# Designing a minibinder against a Terriglobus response regulator

The target was a response regulator receiver domain-containing protein from Terriglobus, possibly just one domain of it: MKAYNVLVIDDNRARCQGLAELLTLQGFEAYAEFGGTEGIARARSLRPDAVLLDLHMPDMDGVEVMTMLRDDPSMQSVAIILLTAEGSPVSTHGSDAFLTFPFETTTLTSVLLGCIMRRKQTK

The starting design was a 75-residue minibinder: MKIETIEVKNKSGEPVDVVIVTDEKKGTVEIYLAMDGFDSSDDAYEAGKKIHAEVKKEKPDAKVTLVGADINPNQ

The two are predicted to dock like this:
Amino acid sequence: MKAYNVLVIDDNRARCQGLAELLTLQGFEAYAEFGGTEGIARARSLRPDAVLLDLHMPDMDGVEVMTMLRDDPSMQSVAIILLTAEGSPVSTHGSDAFLTFPFETTTLTSVLLGCIMRRKQTK
Amino acid sequence: MKIETIEVKNKSGEPVDVVIVTDEKKGTVEIYLAMDGFDSSDDAYEAGKKIHAEVKKEKPDAKVTLVGADINPNQ
């Protein structure tokens, strides 16, 4: 059986690595990238089943990263799940889902699987 | 664990159900926004933020999560 590939993009290294480790324990193949530019490049080479995108990256707005991924024809099968902090004024446009911190592990994995499966059924 | 459904109105004035799941043992509240019922994911997020604020007023120590899913972008 193949595990789903998930790319976590978040400039907070501890949070990014922690999420990737958590997803690995849940049976995903998880990868961490700590910047928007590196994240976009990795998404294009890996073509993951999903991207978990943090909207608080100081070097690149997460909305910009989401827009670049959605505008890329090769990335249309990739589910994009936005992670945001409580009270953040962000746009969720173009994403498949959003969750706010803090969240339960089971909530994250349920949303992730649902979004991945829906993208696969649509194409 | 307690599951509640409340009704809000979307931007077009139509009713949308929001599901609130409270787990007293974990101290968590999850607010599920079925984004298909809202005019956009941003409208769902804004409605969710209002509910989040009300929950935090009543339960300031609770860990409150907004969960929105954009499952059906088009047919």
């Amino acid at each position: 059986m193949k595990a789903y590939n998930v790319l976590v993009i978040d400039d907070n290294r501890a949070r990014c690595q922690g999420l990737a480790e958590l997803l690995t324990l849940q049976g995903f193949e998880a990868y961490a990238e700590f910047g928007g530019t590196e994240g976009i490049a990795r998404a294009r080479s890996l073509r993951p089943d999903a991207v978990l995108l943090d909207l608080h990256m100081p070097d690149m707005d997460g909305v910009e990263v989401m827009t670049m991924l959605r505008d890329d024809p090769s990335m249309q099968s990739v589910a994009i799940i936005l992670l945001t902090a409580e009270g953040s004024p962000v746009s969720t446009h173009g994403s498949d889902a959003f969750l706010t911190f803090p969240f339960e592990t089971t909530t994250l994995t349920s949303v992730l699987l649902g979004c991945i499966m829906r993208r696969k059924q649509t194409k | 664990m307690k599951i509640e459904t409340i009704e809000v109105k979307n931007k077009s004035g139509e009713p949308v159900d929001v599901v609130i799941v409270t787990d007293e043992k974990k101290g968590t509240v999850e607010i599920y926004l079925a984004m298909d019922g809202f005019d956009s994911s941003d409208d769902a997020y804004e409605a969710g933020k209002k509910i989040h604020a009300e929950v935090k007023k009543e339960k300031p120590d609770a860990k409150v999560t907004l969960v929105g899913a954009d499952i059906n972008p088009n047919q």

The site centred on the target's strand from Ala97 to Thr100, with the loops on either side and nearby helices. The binder's fourth strand paired with it, Leu66 to Thr100 and Gly68 to Phe98. The binder's first helix lay along the target loop from Glu86 to Thr92, while its third strand reached Glu104 and Thr107. Throughout, residues numbered up to 75 are the binder's, and higher numbers are the target's.

Every structure and every effect on binding here was a computational call, not a measurement. Each round mutated the running best, and mutations were dropped unless described as kept.

Round 1. Isoleucine went in place of Ala69, a fourth-strand residue that grazed Asp96 and Ala97, and lysine in place of Asn72, a loop residue with no lasting target contact. With these in place, the binder was predicted to roughly match the running best. Ile69 reached toward Val111 and Arg118 but only brushed them, and Lys72 found no partner, which may explain why little changed.

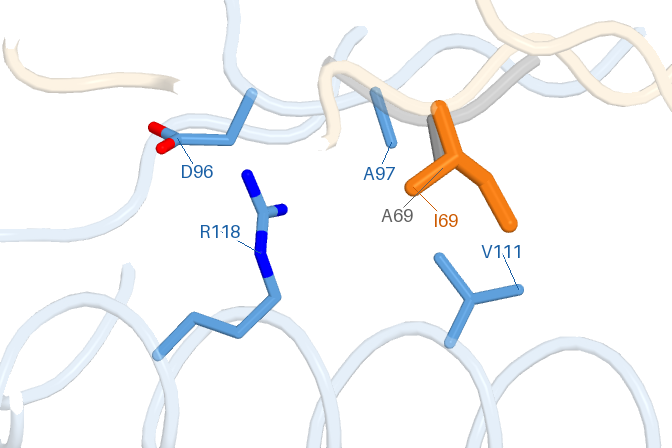
Isoleucine in place of Ala69 near the target's Asp96, Ala97, Val111 and Arg118, with the old side chain gray, the new one orange and target residues blue. In every panel, a dashed line is a polar contact in that particular model; some don't hold up in repeat predictions, and the text doesn't count them.

Round 2. This round put asparagine in place of His52, which rested against Glu86 from the first helix, and proline in place of Ala69, beside Asp96 and Ala97. The predicted affinity trailed that of the running best by a wide margin. The model found no reliable pose. Proline lacks a backbone NH and suits strands poorly, so it may have distorted the pairing edge, though Asn52 could also have contributed.

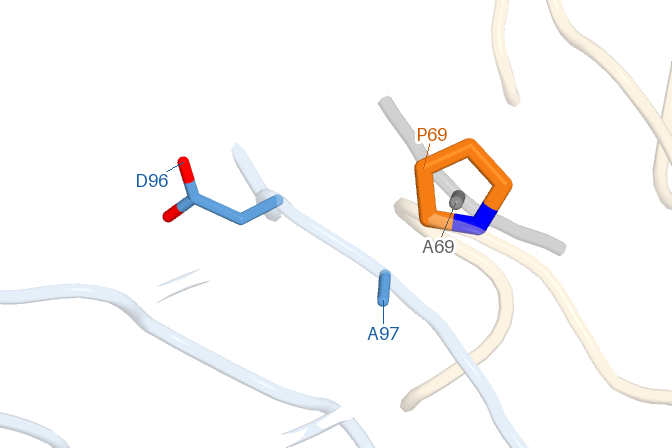
Proline in place of Ala69, overlaid on the earlier pose near the target's Asp96 and Ala97.

Round 3. Tryptophan went in place of Gly68, the backbone partner of Phe98. In the following loop, which had no stable hold on the target, came tryptophan in place of Ile71 and glutamine in place of Asn72. Benchmarked against the running best, the variant ranked lower for predicted binding. Its placement was uncertain. A large ring where glycine had no side chain plausibly crowded the paired strands.

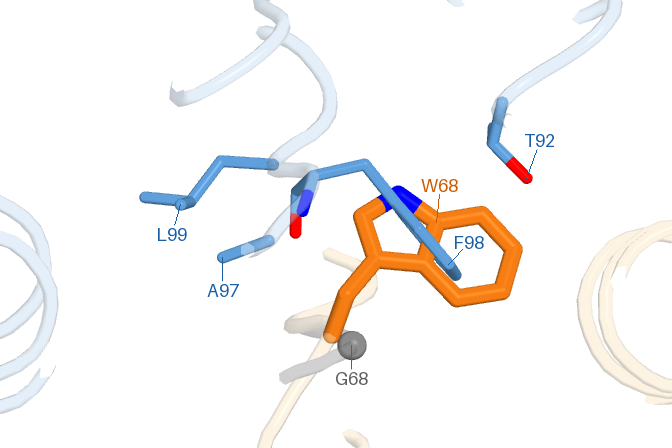
Tryptophan in place of Gly68, overlaid on the earlier pose near the target's Ala97, Phe98 and Leu99.

Round 4. The mutations were phenylalanine in place of Tyr45 and leucine in place of Val64. Helical Tyr45 lay against Thr84, Val90 and Phe98 and hydrogen-bonded to the Ser88 backbone, while Val64 skimmed Thr100 and Pro102 from the fourth strand. This binder was expected to bind far less avidly than the running best. No trustworthy complex emerged. Losing the tyrosine hydroxyl may have mattered, as may exchanging valine for a weaker strand former.

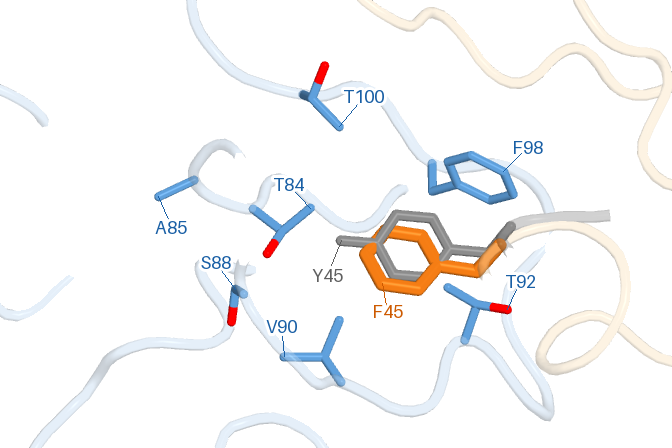
Phenylalanine in place of Tyr45, overlaid on the earlier pose near the target's Thr84, Ser88, Val90 and Phe98.

Round 5. Threonine went in place of Val67, a strand residue lightly touching Phe98, Thr107 and Val111, and alanine in place of Pro73, a loop residue without a regular partner. Modelled with the target, the variant seemed a much weaker binder. It could not be placed with confidence. Threonine may have been too polar for this largely hydrophobic patch, or losing proline may have loosened the tail.

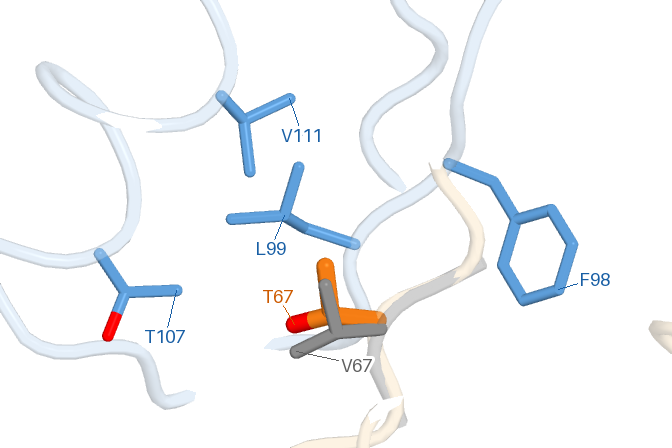
Threonine in place of Val67, with the target's Phe98, Leu99, Thr107 and Val111.

Round 6. The third strand took proline in place of Glu30, which hydrogen-bonded to Thr107, and phenylalanine in place of Tyr32, which grazed it. Tyrosine also went in place of Thr65, which bonded to the Pro102 backbone and leaned on Phe103. The computed result was far weaker binding, with no dependable pose. Both the loss of polar contacts and a proline within a strand were plausible causes.

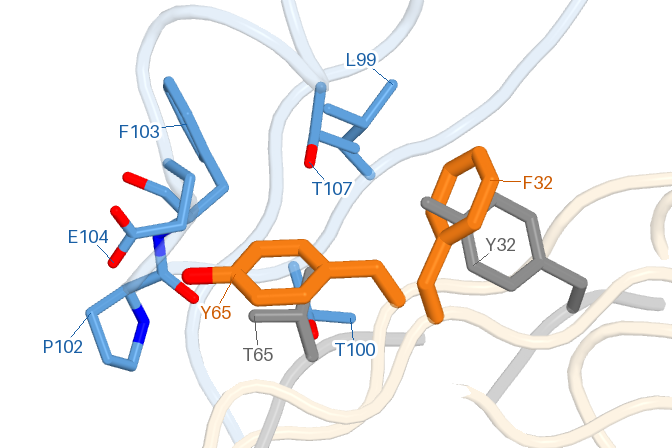
Tyrosine in place of Thr65 and phenylalanine in place of Tyr32, overlaid on the earlier pose near the target's Pro102, Phe103 and Thr107.

Round 7. Glutamine went in place of Met35, a loop residue lying against Asp96 and Phe98, and alanine in place of the unengaged Ile71. With this pair, the binder was predicted to underperform the running best badly. The model left its position unresolved. Glutamine is close to methionine in length but polar, so it probably made a poorer cover for the Phe98 ring, although Ala71 was not tested separately.

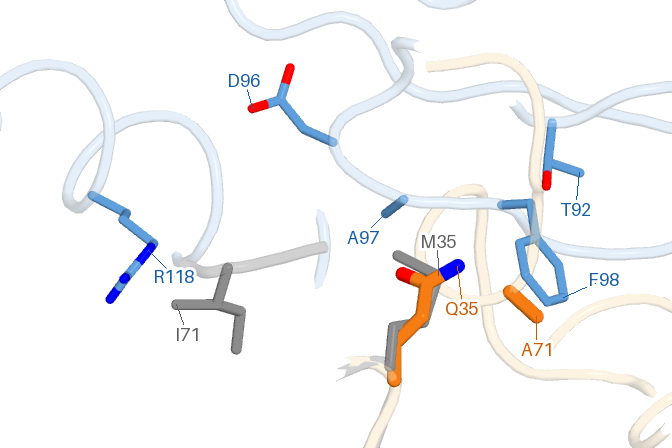
Glutamine in place of Met35 and alanine in place of Ile71, overlaid on the earlier pose near the target's Asp96, Phe98 and Arg118.

Round 8. This round put isoleucine in place of Ser41, a first-helix residue hydrogen-bonded to Thr92 through both backbone and side chain, and valine in place of Gly68, opposite Phe98. The computed affinity fell far short of the running best's. There was no convincing pose. Both mutations added branched bulk where the chains came close, so crowding was a reasonable guess.

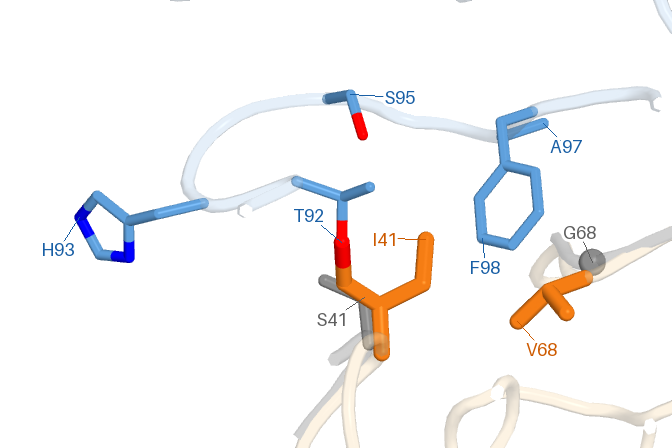
Isoleucine in place of Ser41 and valine in place of Gly68, with the target's Thr92, His93 and Phe98.

Round 9. Leucine went in place of Ala69, at the fringe of Asp96 and Ala97, with asparagine in place of Asp70 and leucine in place of Ile71, neither of which held the target steadily. Against the running best, the variant ranked far higher for predicted binding, and all three mutations were kept. Leu69 settled against Val111, and Leu71 brushed Arg118. Asn70 paired backbones with Asp96 and made a backbone hydrogen bond to Arg118, while Pro73 came to rest on Arg118 and Arg119. Longer strand pairing, new hydrophobic contact and removal of a negative charge near Asp96 could all have helped.

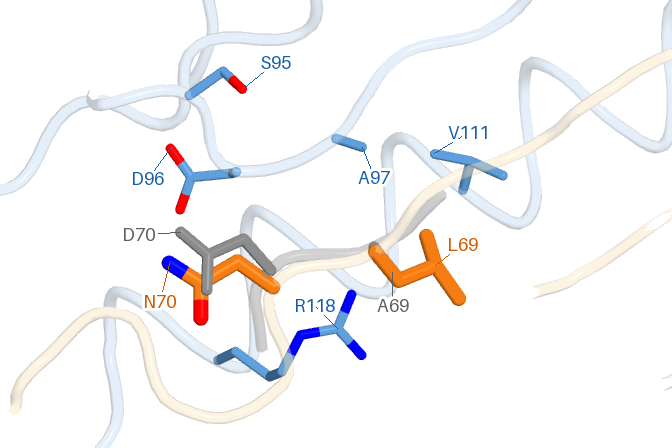
Asparagine in place of Asp70 and leucine in place of Ala69, with the target's Asp96, Val111 and Arg118.

Round 10. Tyrosine went in place of both Lys63, a fourth-strand residue against Pro102, and Gly68, paired with Phe98. Arginine went in place of the free terminal Gln75. This binder was expected to bind much less avidly than the running best, and its docking was unreliable. Tryptophan, valine and tyrosine at position 68 had each accompanied a loss, suggesting little room there, though none was tried alone.

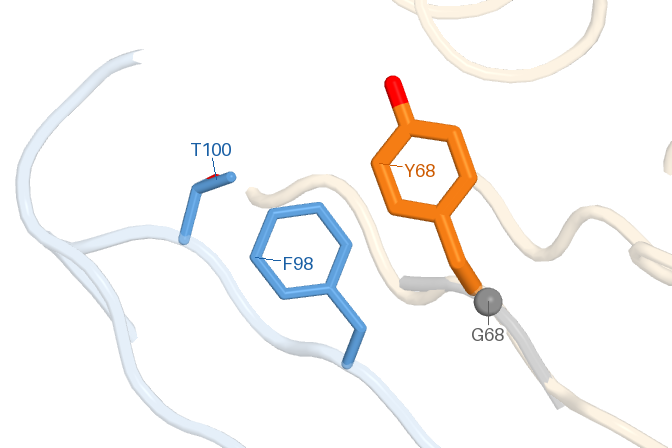
Tyrosine in place of Gly68, with the target's Phe98 and Thr100.

Round 11. The first helix took tyrosine in place of Ser41, which bonded to Thr92 and His93, and threonine in place of Tyr45, which bonded to Ser88 and touched Thr84, Val90 and Phe98. In the modelled complex, the variant seemed a weaker binder. Tyr41 lay across Thr92, His93 and Gly94 without serine's hydrogen bonds. Thr45 bonded to Thr92, but Asp42 no longer did. The new contacts probably could not repay the lost bonds and aromatic packing.

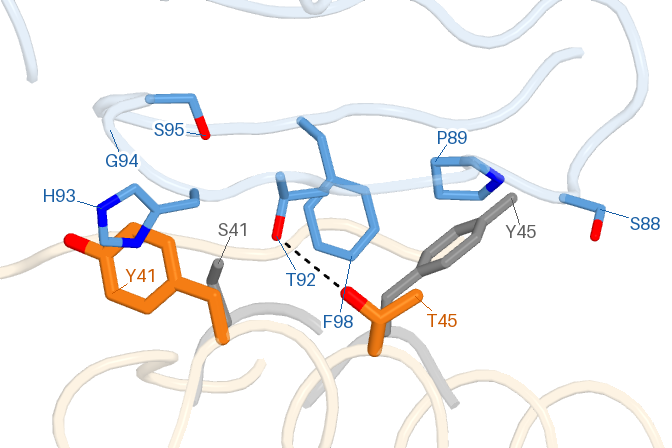
Threonine in place of Tyr45 and tyrosine in place of Ser41, with the target's Ser88, Thr92, His93 and Phe98.

Round 12. Methionine went in place of Thr65, the partner of Pro102 and Phe103, and threonine in place of Asn70, which engaged Asp96 and Arg118. Binding was computed to be far weaker. No credible pose remained. Methionine cannot reproduce threonine's hydroxyl bond, and a branched residue at position 70 may have bent the backbone away from Asp96.

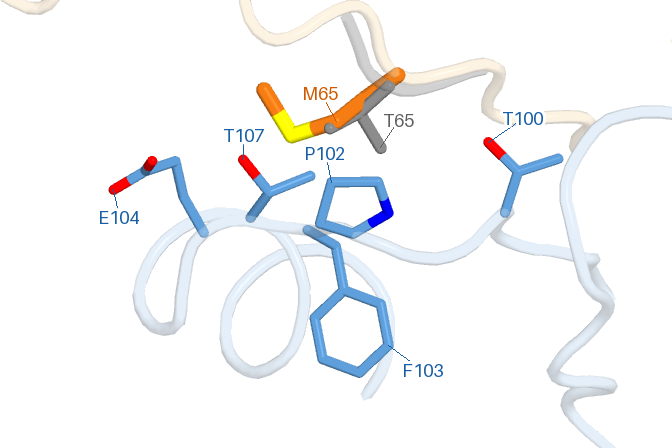
Methionine in place of Thr65, with the target's Thr100, Pro102 and Phe103.

Round 13. The mutations were glutamate in place of Asp42, a helical residue that touched Ser91 and hydrogen-bonded to Thr92, and tyrosine in place of Pro73, which sat on Arg118 and Arg119. With these, the binder was predicted to underperform the running best. Glu42 still met Ser91 but lost the Thr92 bonds, perhaps because it was too long. Tyr73 kept Arg119 and exchanged Arg118 for Asp96.

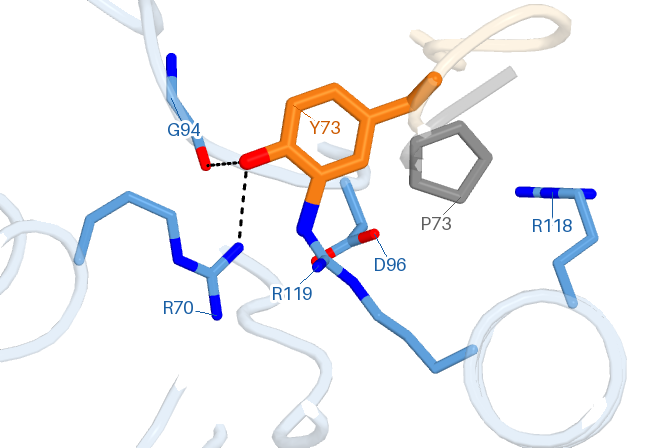
Tyrosine in place of Pro73, with the target's Asp96, Arg118 and Arg119.

Round 14. Serine went in place of Leu33, a third-strand residue just reaching Phe98, and arginine in place of Ala44, a helical residue with no persistent target contact. The predicted affinity trailed the running best's by a long way. The pose was uncertain, and such slight original contacts did not explain the loss. The binder's own core may have been disturbed.

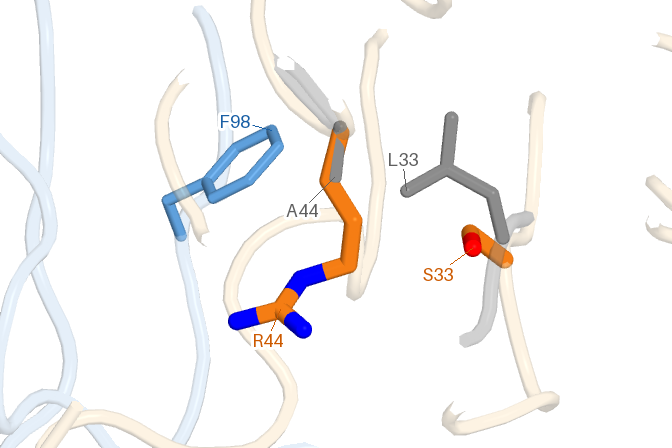
Serine in place of Leu33 and arginine in place of Ala44, overlaid on the earlier pose near the target's Phe98.

Round 15. Glycine went in place of Ser41, next to Thr92 and His93, and isoleucine in place of Leu66, which paired with Thr100 and touched Phe98. Benchmarked against the running best, the variant ranked higher for predicted binding, and both mutations were kept. Gly41 retained a backbone bond to Thr92, Asp42 regained one, and Ile66 preserved leucine's contacts. Glycine may have let the helix sit closer, or isoleucine's preference for strands may have steadied the pairing.

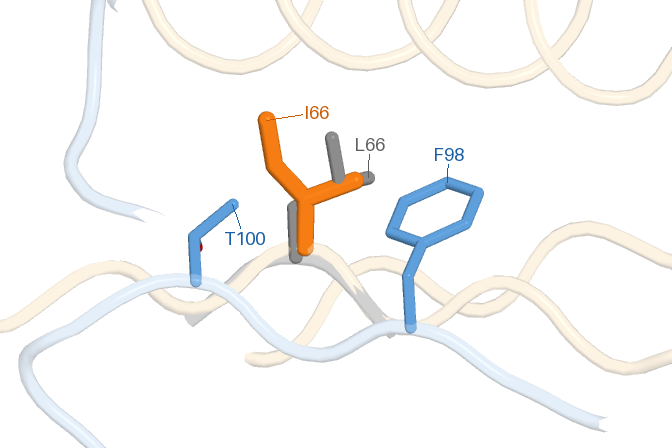
Isoleucine in place of Leu66, with the target's Phe98 and Thr100.

Round 16. This round put serine in place of Lys26, a loop residue skimming Glu104 and Thr106, and aspartate in place of Leu71, which by now lay against Arg118. The binder was expected to bind far less avidly than the running best. Asp71 formed a salt bridge with Arg118, but Ser26 lost touch with the target and Asp42 gave up part of its hold on Ser91 and Thr92. An exposed charge pair may have been worth less than leucine's packing.

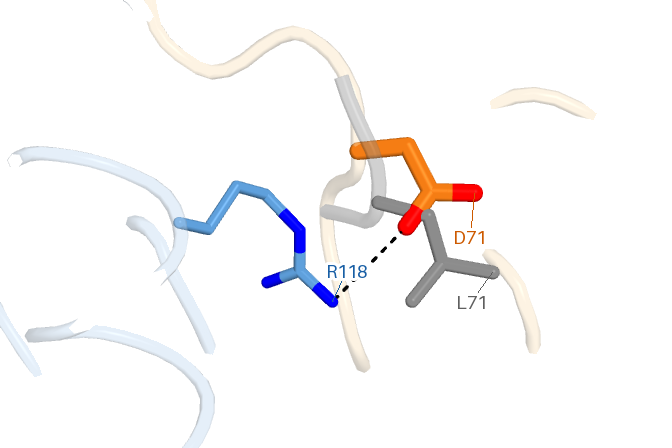
Aspartate in place of Leu71, with the target's Arg118.

Round 17. Tyrosine went in place of both Asp42, the partner of Ser91 and Thr92, and His52, which leaned on Glu86. Modelled with the target, the variant seemed a weaker binder. Tyr52 kept the Glu86 contact, whereas Tyr42 only grazed Val90 and Thr92. As with glutamate, the likely cost was losing the hydrogen bonds that the short aspartate had made.

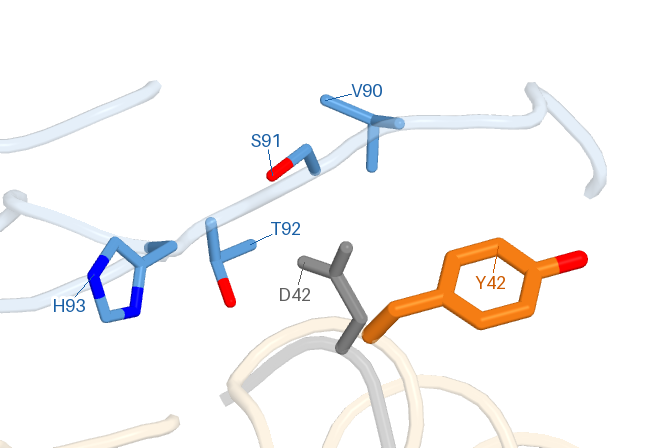
Tyrosine in place of Asp42, with the target's Val90, Ser91 and Thr92.

Round 18. Phenylalanine went in place of Tyr45, which bonded to Ser88 and covered Val90 and Phe98, and in place of Leu69, which met Val111. Valine went in place of Thr65, beside Pro102 and Phe103. The computed result was weaker binding. Phe45 spread to Thr84, Glu86 and Thr100, and Val65 touched Thr100 and Phe103, but their bonds to the target's backbone were gone. Phe69 left Val111. The extra hydrophobic contact apparently did not offset these losses.

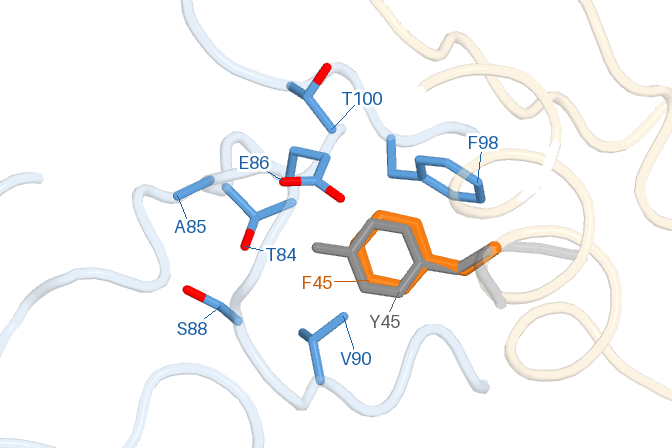
Phenylalanine in place of Tyr45, with the target's Glu86, Ser88, Val90 and Phe98.

Round 19. The first helix took glutamine in place of Lys49, which brushed Gly87, and arginine in place of His52, against Glu86. Isoleucine went in place of Val67, loosely touching Phe98, Leu99, Thr107 and Val111. With these in place, the binder was predicted to roughly match the running best, which therefore stood. Gln49 stayed peripheral, Arg52 formed a salt bridge with Glu86, and Ile67 pressed against Leu99 and Thr107. Gly41 lost its bond to Thr92, so gains and losses may have cancelled.

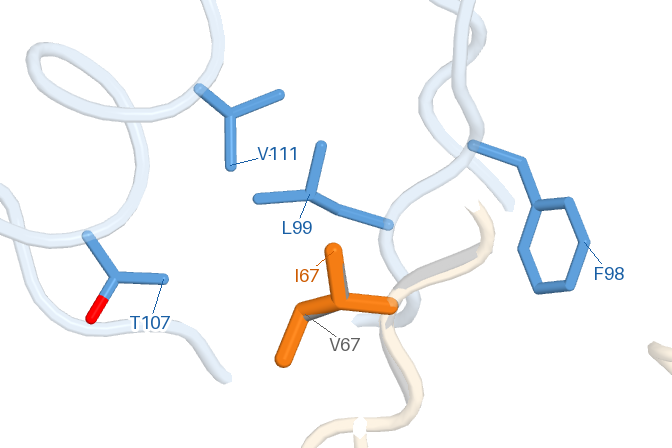
Isoleucine in place of Val67, with the target's Phe98, Leu99, Thr107 and Val111.

The best design overall came from round 15. It carried Gly41, Ile66, Leu69, Asn70 and Leu71, had a confidently modelled interface, and was predicted to bind far better than the start: MKIETIEVKNKSGEPVDVVIVTDEKKGTVEIYLAMDGFDSGDDAYEAGKKIHAEVKKEKPDAKVTIVGLNLNPNQ

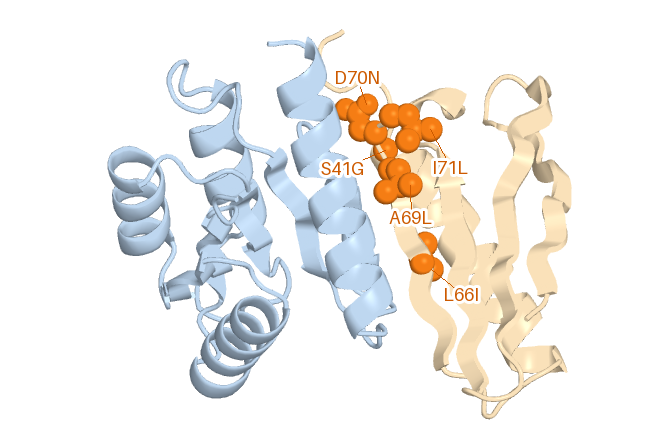
The final complex, with the target pale blue, the binder pale orange and side chains that differ from the start as orange spheres.

Because mutations always came in groups, the lessons for single positions are inferences. The predictions favor a binder strand paired along the target from Asp96 to Thr100, with isoleucine at 66, glycine at 68 and asparagine at 70. Around that strand, they favor hydrophobic side chains: methionine at 35 against Phe98, valine or isoleucine at 67, leucine at 69 against Val111, and Leu71 and Pro73 along Arg118 and Arg119.

The target's loops appear to want well-placed hydrogen bonds, from Asp42 to Thr92, Tyr45 to the Ser88 backbone and Thr65 to the Pro102 backbone, with a small residue at 41 and glycine preferred. The predictions argue against bulk at 41 or 68, proline within the strands, and giving up those hydrogen bonds for more hydrophobic surface. Variants that gained salt bridges to Glu86, Glu104 or Arg118 showed no predicted advantage.